Mutating a nanobody against a streptococcal PH domain-containing protein

The target, from a Streptococcus PH domain-containing protein: MKEQLKLAPKENQPVRKHRTVFTSTKGLIRKQKWVVLDIDEYGMTYRSKPGYKGEMFSSMYIVLQEIKIDERSFTLTIKKNDHEVYVIDLKKLDGDLWSNFQIIKEKITSFAGNKLRN

The starting binder, a nanobody: QLQLVESGGGLVQAGGSLRLSCTASGSQDNMGWFRQGPGKEREFVAVILGDSGYTYYVDSVKGRFTISRDNAKNTLYLQMNSLKSEDTAVYYCAAFNDGGLSFAYWGKGTRVTVSS

In silico complex, binder last:
């Protein structure tokens, strides 16, 4: 049954009022905009590059072991378990780097502060 | 096609107890409870992880609510004790694997009203 979770009918789905997406156009070949990071109050989705073969991670915060925010390198490190660690490079996001970093830091602290580590 | 059916909601006086149930039409890794109170946004209440059985609760219900599951019956429970008027909400069952809300199944909810 893995990876085949079907969405409930629309009348049952919650409205994702706090959804924030971060995109990039810095792909190697196509310069098409893609969603790197999609965050809401319950979880996040991450892709490292555009297309089918981009690294993909999607999870609720409650199942994560830890999150690290590194201001010096502008990275977000997500440890899902001992075998799954994702390093998200925030420098590749479209828009102002410092503004993006502050927004992401605020959102993660608000939604998943109990998972934050040094 | 996963279906989630909640039951057990109702009217209860403050200090009382209720037990909510959620029957799933198939097995799921992680299951949890969310609630939406009057004029409020939907909030997380509790989750039980399928692989570890580890549980998480929102602070406002710790010590009063207990989440549990019976895997043989594909049923999730929420035992709610020492109920307060602030617990008045529609309670939703949710089932999900490692994905976020975009991959979750949701029930239609069961209403809990706590009178003072």
């Amino acid at each position: 049954m893995k990876e085949q979770l079907k969405l409930a009918p629309k009348e049952n789905q919650p409205v994702r009022k706090h959804r924030t997406v971060f995109t990039s156009t810095k792909g190697l070949i196509r310069k098409q905009k893609w969603v790197v990071l999609d965050i809401d109050e319950y979880g996040m989705t991450y892709r490292s590059k555009p297309g089918y073969k981009g690294e993909m991670f999607s999870s609720m915060y409650i199942v994560l072991q830890e999150i690290k925010i590194d201001e010096r390198s502008f990275t977000l490190t997500i440890k899902k378990n001992d075998h799954e660690v994702y390093v998200i490079d925030l420098k590749k996001l479209d828009g102002d780097l410092w503004s993006n970093f502050q927004i992401i830091k605020e959102k993660i602290t608000s939604f998943a502060g109990n998972k934050l580590r040094n | 096609q996963l279906q989630l059916v909640e039951s057990g909601g109702g009217l209860v006086q403050a200090g009382g107890s209720l037990r909510l149930s959620c029957t799933a039409s198939g097995s799921q890794d992680n299951m949890g409870w969310f609630r939406q109170g009057p004029g409020k946004e939907r909030e997380f209440v509790a989750v039980i992880l399928g692989d570890s059985g580890y549980t998480y609760y929102v602070d406002s219900v710790k010590g009063r609510f207990t989440i549990s599951r019976d895997n043989a019956k594909n049923t999730l429970y929420l035992q709610m004790n020492s109920l307060k008027s602030e617990d008045t909400a529609v309670y939703y069952c949710a089932a999900f694997n490692d994905g976020g809300l975009s991959f979750a199944y949701w029930g239609k909810g069961t209403r809990v009203t706590v009178s003072s």

The target site includes strand residues Asp40, Gly43 to Thr45, Ser58 to Met60 and Lys80, helical Ile62 and Val63, and loop residues such as Lys10, Gln13, Arg16 and Tyr42. All structures and outcomes here are computed, so experiments might show something different.

Numbering is sequential along each chain and follows no antibody scheme. CDR2 and CDR3 are the nanobody's second and third recognition loops. Each mutant is made from, and compared with, the incumbent, the best design so far.

1. Does changing tyrosine 56 to serine beside CDR2, with aspartate 98 to tyrosine in CDR3, sacrifice binding strength? Yes, predicted strength drops, and the starting design remains the incumbent. One aromatic ring is removed and another replaces a charge, but neither design is placed reliably on the target, so contacts cannot explain the loss.

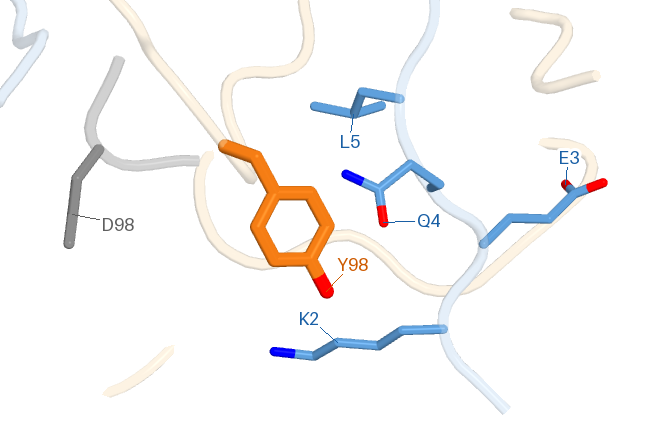
Aspartate 98 to tyrosine near target Lys2 to Leu5, with the old binder overlaid on the new pose (old side chain gray, new orange, target blue). Throughout, dashed lines are the polar contacts of just the one model drawn; the text goes by what most predictions agree on, which may be fewer bonds.

2. Could leucine 49 to tryptophan in CDR2, with glycine 100 to serine and serine 102 to threonine in CDR3, give the binder a tighter hold? No, the modelled hold is looser, and the mutant is dropped. All three residues grow, but the pose is uncertain before and after, and none can be blamed individually.

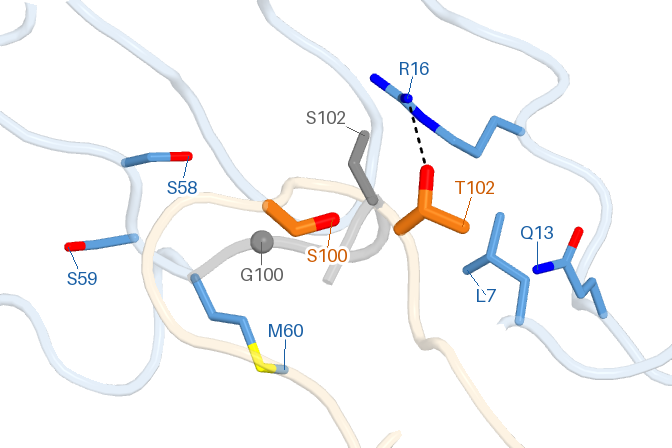
Serine 102 to threonine and glycine 100 to serine, with target Gln13, Arg16 and Ser58 to Met60.

3. Does phenylalanine 103 to isoleucine favour or disfavour binding? It is predicted to disfavour binding, so phenylalanine stays. A flat CDR3 ring becomes a branched aliphatic group, but without a dependable pose there is no lost contact to point to.

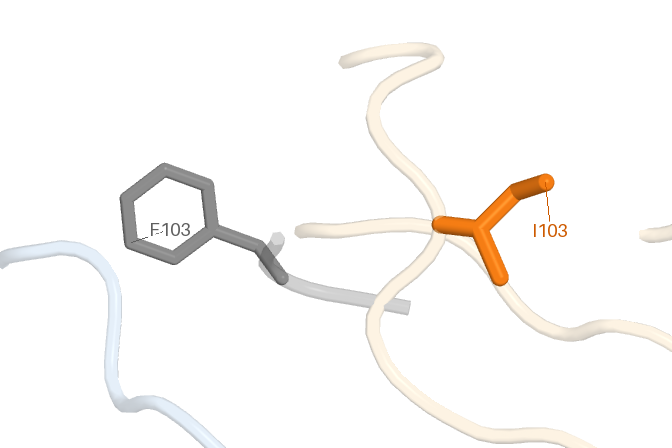
Phenylalanine 103 to isoleucine, with the old binder overlaid on the new pose and no target residue close enough to draw.

4. Does alanine 104 to phenylalanine strengthen or weaken the complex? It does neither in the prediction, and the incumbent stands. With a bulky ring added late in CDR3, the binder still has no settled position on the target.

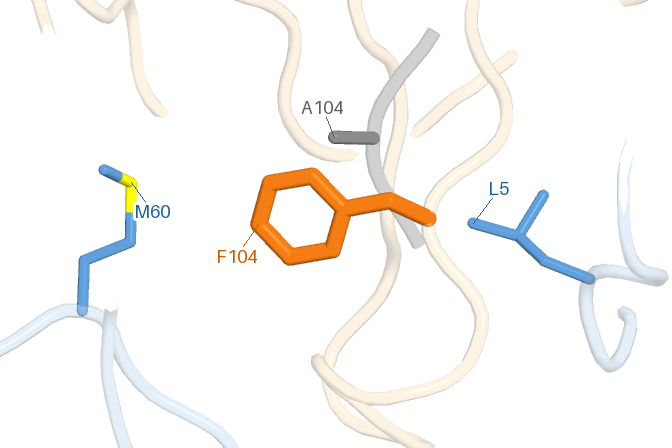
Alanine 104 to phenylalanine, with target Leu5 and Met60.

5. Is the tyrosine 105 to phenylalanine mutant an improvement? No, computed binding is neither better nor worse, and tyrosine is retained. The mutation removes only a hydroxyl at the end of CDR3, and the pose remains unresolved.

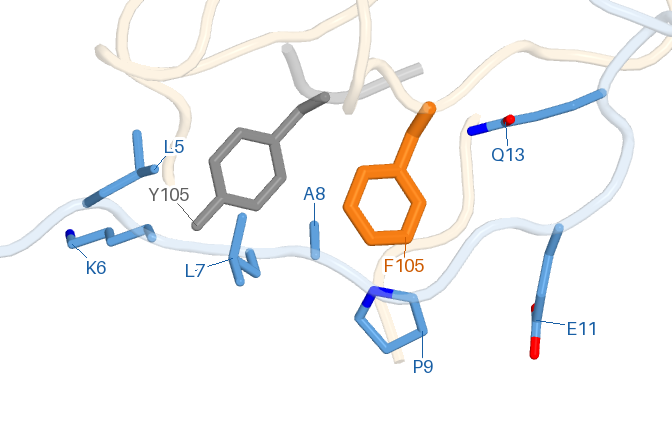
Tyrosine 105 to phenylalanine, with target Leu5 to Pro9, Glu11 and Gln13.

6. Does tyrosine 105 to arginine sacrifice binding strength? No, predicted strength is roughly preserved, which leaves the incumbent in place. A flexible positive side chain does about as well as either ring, though with no trustworthy pose this says little about the position's needs.

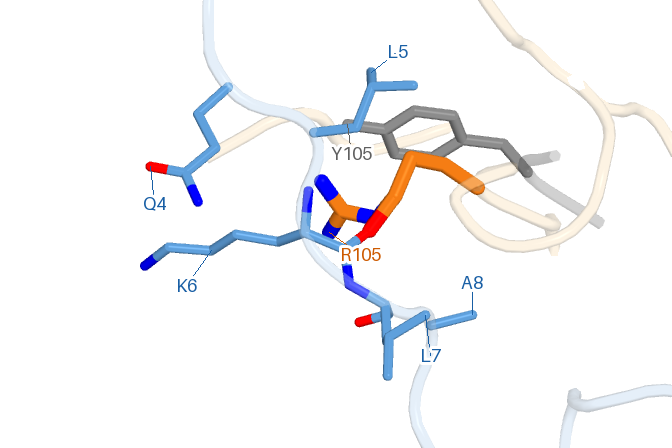
Tyrosine 105 to arginine, with target Gln4 to Ala8.

7. Could glycine 100 to leucine tighten the binder's hold? Yes, a tighter hold is predicted, and this mutant becomes the incumbent. A credible pose emerges, with binder Leu100 resting against target Asp38 and Met44. Glycine has no side chain to bury, so leucine plausibly gives CDR3 a hydrophobic anchor.

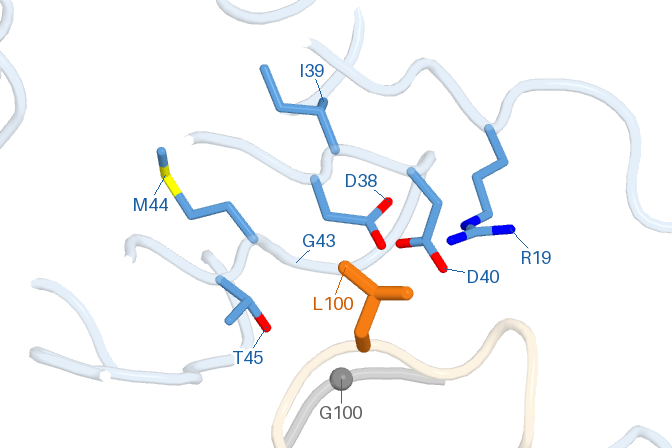
Glycine 100 to leucine, with target Asp38 to Asp40 and Gly43 to Thr45.

8. Do glycine 99 to aspartate, phenylalanine 103 to asparagine and alanine 104 to glycine together favour or disfavour binding? They favour it in the model, and all three are kept. Binder residue 103 trades packing against target Leu7 for a backbone hydrogen bond to target Lys10, while residues 99 and 104 lose backbone bonds to target Ser58 and Gln13, respectively. The binder shifts: its Tyr105 meets target Lys10, and its Leu100 leaves its earlier partners. The gain may reflect this overall repositioning, and no single mutation can claim it.

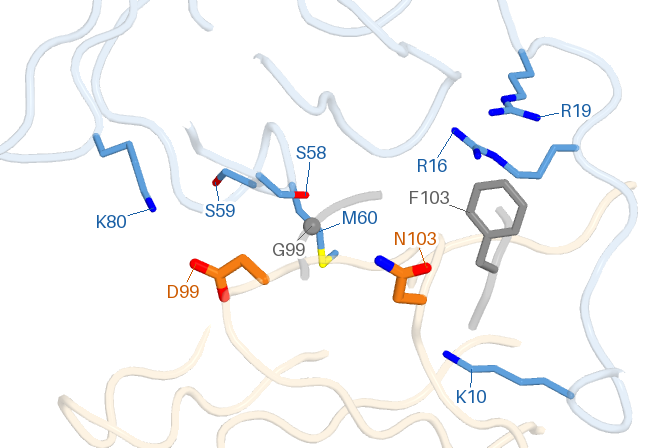
Glycine 99 to aspartate and phenylalanine 103 to asparagine, with target Lys10, Arg16, Ser58 to Met60 and Lys80.

9. Does tyrosine 54 to serine strengthen or weaken the complex? It strengthens the modelled complex and is carried forward. Neither the ring nor the small polar side chain at this CDR2 position touches the target consistently, so the contacts leave the gain unexplained.

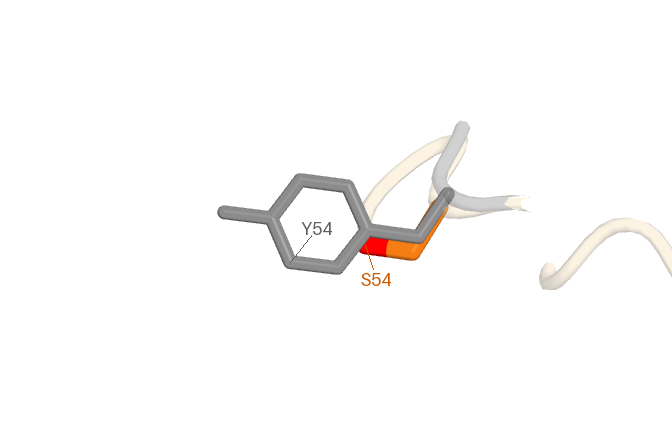
Tyrosine 54 to serine, with no target residue near enough to show.

10. Does combining asparagine 97 to valine, aspartate 98 to asparagine and glycine 104 to alanine improve binding? No, a large regression is predicted, and the incumbent stays. Binder residue 97 has no lasting contact either way, residue 98 loses its backbone hydrogen bond to target Ser58, and Ala104 gains one to target Gln13. The pose moves, separating binder Glu41, Leu49 and Leu101 from target His18, Val63 and Arg16, respectively. These scattered losses seem to outweigh any new bonds.

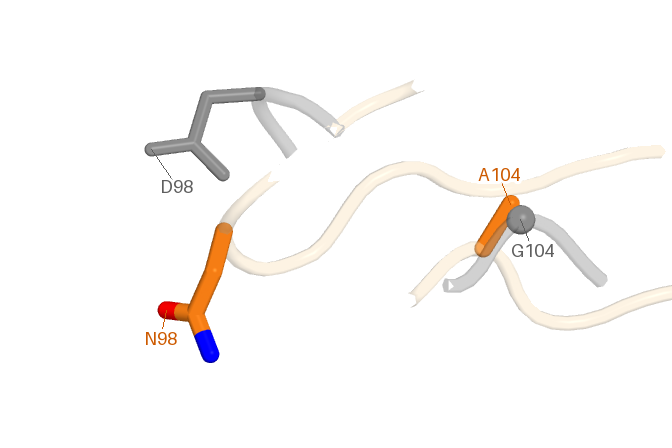
Glycine 104 to alanine and aspartate 98 to asparagine, with no target residue within drawing range.

11. Does phenylalanine 96 to asparagine, with aspartate 98 to asparagine, sacrifice binding strength? No, predicted strength improves, giving a new incumbent. Binder residue 96 gives up target Met60, and residue 98 now packs against target Ser58 in place of hydrogen bonding to it. Binder Val47 reaches Met60, and binder Asp99 pairs its backbone with that of Ser58, although Leu101 loses several target contacts. Backbone pairing with the strand may explain the gain, but the two mutations' shares are unknown.

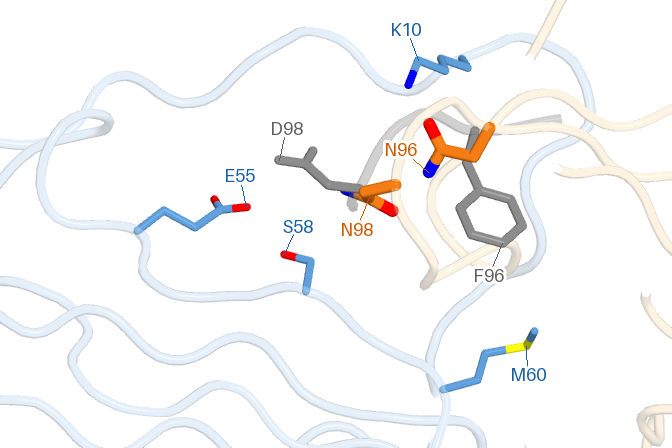
Aspartate 98 to asparagine and phenylalanine 96 to asparagine, with target Lys10, Glu55, Ser58 and Met60.

12. Could leucine 49 to methionine give a tighter hold? No, the computed hold stays similar, and leucine remains. The longer CDR2 side chain settles against target Val63, which leucine only grazes, but binder Asp99 loses contact with that same valine. The two effects may cancel.

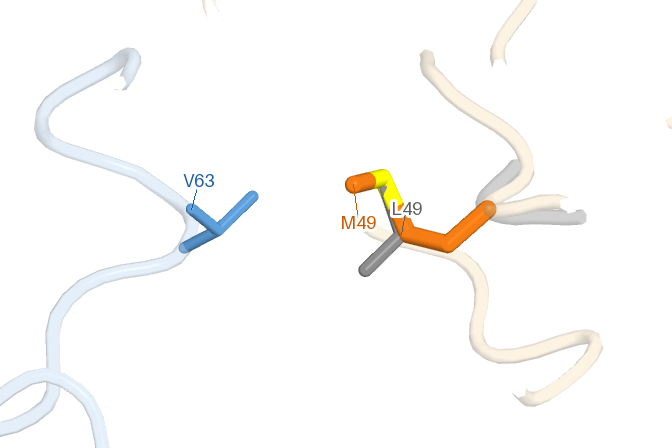
Leucine 49 to methionine, with target Val63.

13. Does reverting leucine 100 to glycine favour or disfavour binding? It disfavours predicted binding, so leucine is kept. Binder Leu100 now lies across target Gly43, Ser58, Ser59 and Met60. Glycine preserves the backbone hydrogen bond with Ser58 but loses that packing, and new contacts with target Tyr42 and Asp40 apparently cannot compensate. This supports a role for the leucine side chain itself.

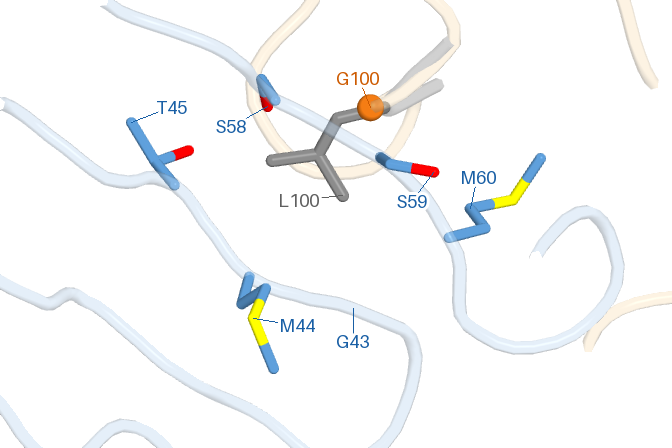
Leucine 100 to glycine, with target Gly43 to Thr45 and Ser58 to Met60.

14. Do tyrosine 56 to isoleucine and asparagine 98 to arginine strengthen or weaken the complex? They greatly weaken the predicted complex and are discarded. Binder Tyr56 covers target Ile62 and Val63, whereas isoleucine only brushes Ile62, and arginine scarcely meets target Ser58. The binder shifts, and its Asp99 loses backbone pairing with Ser58. A broad ring may suit the hydrophobic helix better, but either mutation could be responsible.

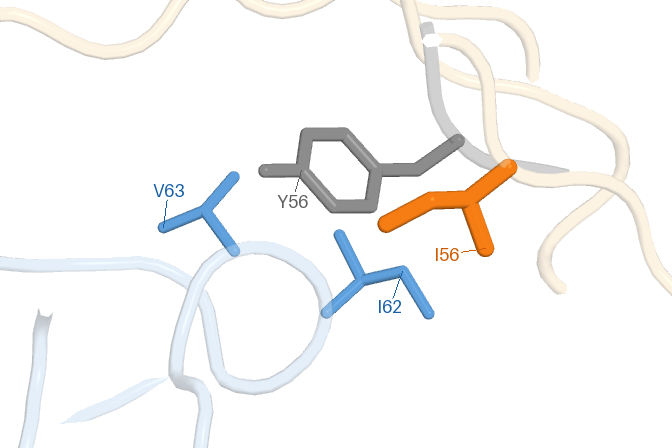
Tyrosine 56 to isoleucine, with target Ile62 and Val63.

15. Is a mutant with leucine 49 to threonine, asparagine 98 to threonine and asparagine 103 to leucine an improvement? No, computed binding is far worse, and none is kept. Binder Thr49 gains packing against target Val63, but Thr98 makes only glancing contacts, and Leu103 lacks asparagine's backbone hydrogen bonds to target Lys10 and Gln13. In the altered pose, binder Asp99 also unpairs from target Ser58 and Met60. Losing bonds to both loop and strand probably explains the size of the drop.

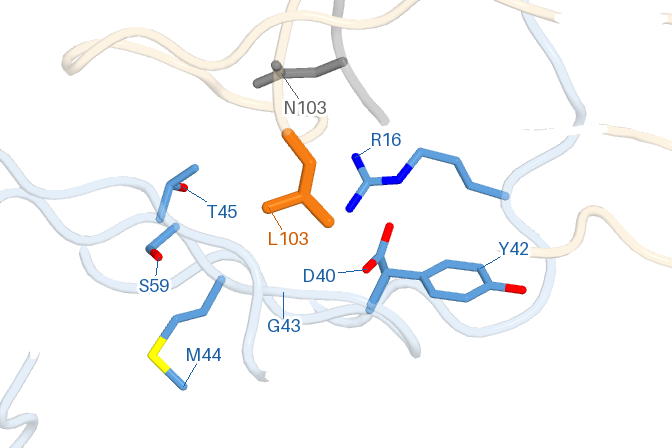
Asparagine 103 to leucine, with target Arg16, Asp40, Tyr42 to Thr45 and Ser59.

16. Does glycine 104 to alanine, on its own, sacrifice binding strength? Yes, much of the predicted strength is lost, and glycine stays. The residue's backbone hydrogen bond to target Gln13 disappears, the pose changes, and binder Asp99 loses its pairing with target Ser58 and Met60. Glycine may allow a bend or close approach that even a methyl group hinders. Phenylalanine matched alanine earlier, but neither offers that freedom, and the pose was then undefined.

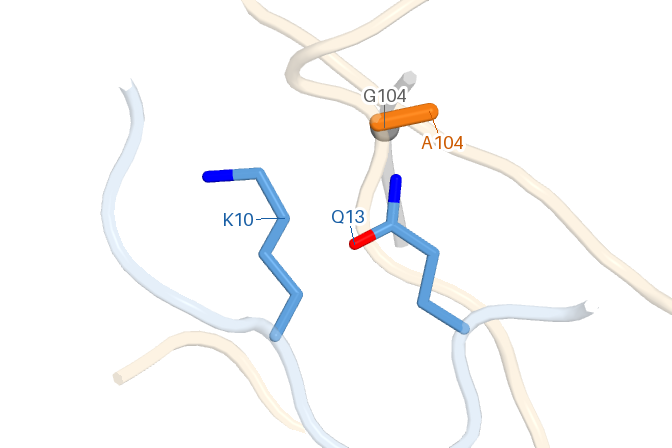
Glycine 104 to alanine, with target Lys10 and Gln13.

17. Could leucine 101 to phenylalanine give a tighter hold? No, a far looser hold is predicted, and the incumbent stands. Both side chains press against target Met60, but with the ring present, binder Asn98 and Asp99 lose contacts along target Ser58 and Ser59, including a backbone bond. The extra bulk probably pushes this part of CDR3 out of position, despite new contacts from binder Leu100 and Ser102.

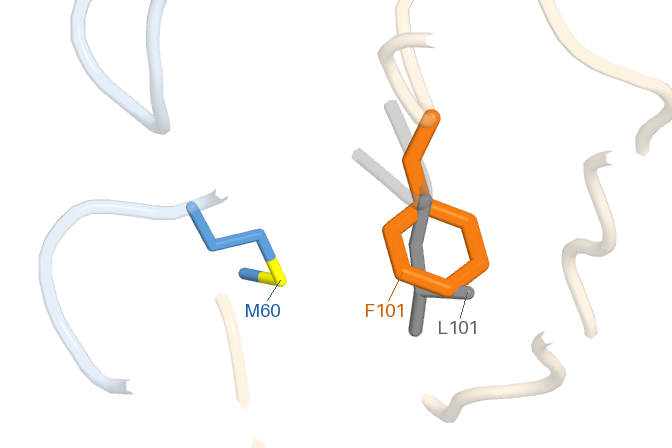
Leucine 101 to phenylalanine, with target Met60.

18. Does leucine 101 to isoleucine favour or disfavour binding? It favours binding in the prediction and is adopted. Isoleucine keeps the contact with target Met60, which gains binder Phe34 as a partner while losing binder Val47. Since the two side chains are the same size, branching nearer the backbone may simply fit better around the methionine.

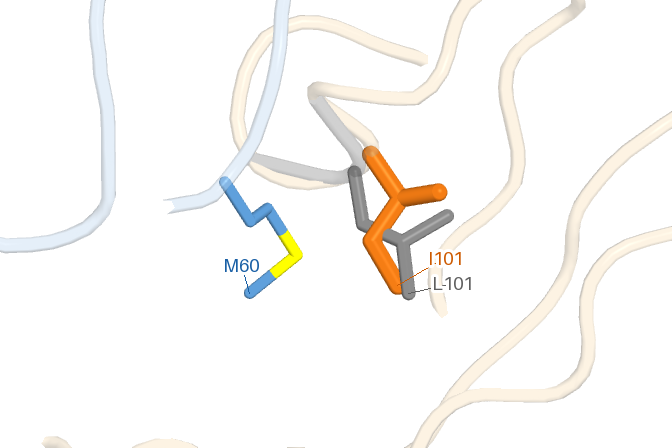
Leucine 101 to isoleucine, with target Met60.

This last mutant is the best overall, with predicted binding far better than at the start and a confidently modelled interface: QLQLVESGGGLVQAGGSLRLSCTASGSQDNMGWFRQGPGKEREFVAVILGDSGSTYYVDSVKGRFTISRDNAKNTLYLQMNSLKSEDTAVYYCAANNNDLISNGYWGKGTRVTVSS

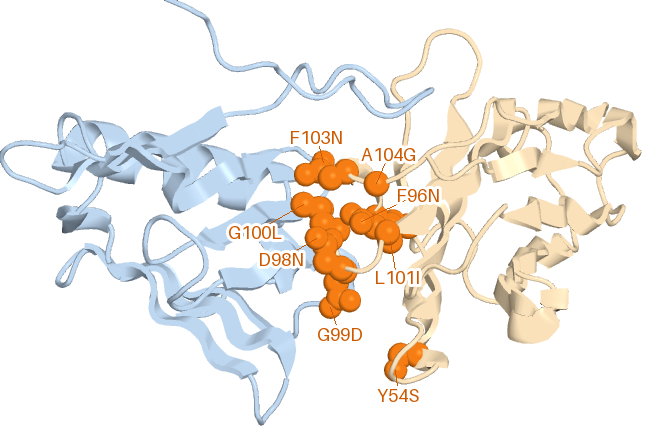
The final complex, with the target pale blue, the binder pale orange and side chains that differ from the start as orange spheres.

What does this target want? The predictions favour a CDR3 lying along target Ser58 to Met60, with medium-sized aliphatic side chains at binder positions 100 and 101. Leu100 spans that strand, and Ile101 joins framework Phe34 and Phe44 around target Met60. Polar residues complete the stretch: binder Asn98 rests on target Ser58, while Asp99 pairs with the Met60 backbone and forms a salt bridge with target Lys80.

Against the target's Lys10 to His18 region, the predictions favour glycine at binder position 104, alongside hydrogen-bonding Asn103 and aromatic Tyr105 and Trp106, with acidic Glu41 meeting target Lys17 and His18. Binder Tyr56 and Leu49 supply nonpolar surface for the target helix. Of these preferences, those at 100, 101 and 104 are best supported, because single mutations isolate them.

The predictions argue against removing the side chain at 100, placing phenylalanine at 101 or adding even a methyl at 104. They also counsel caution in replacing Tyr56, Asn98 or Asn103, since the combinations that did so disrupted CDR3's backbone pairing with the target strand.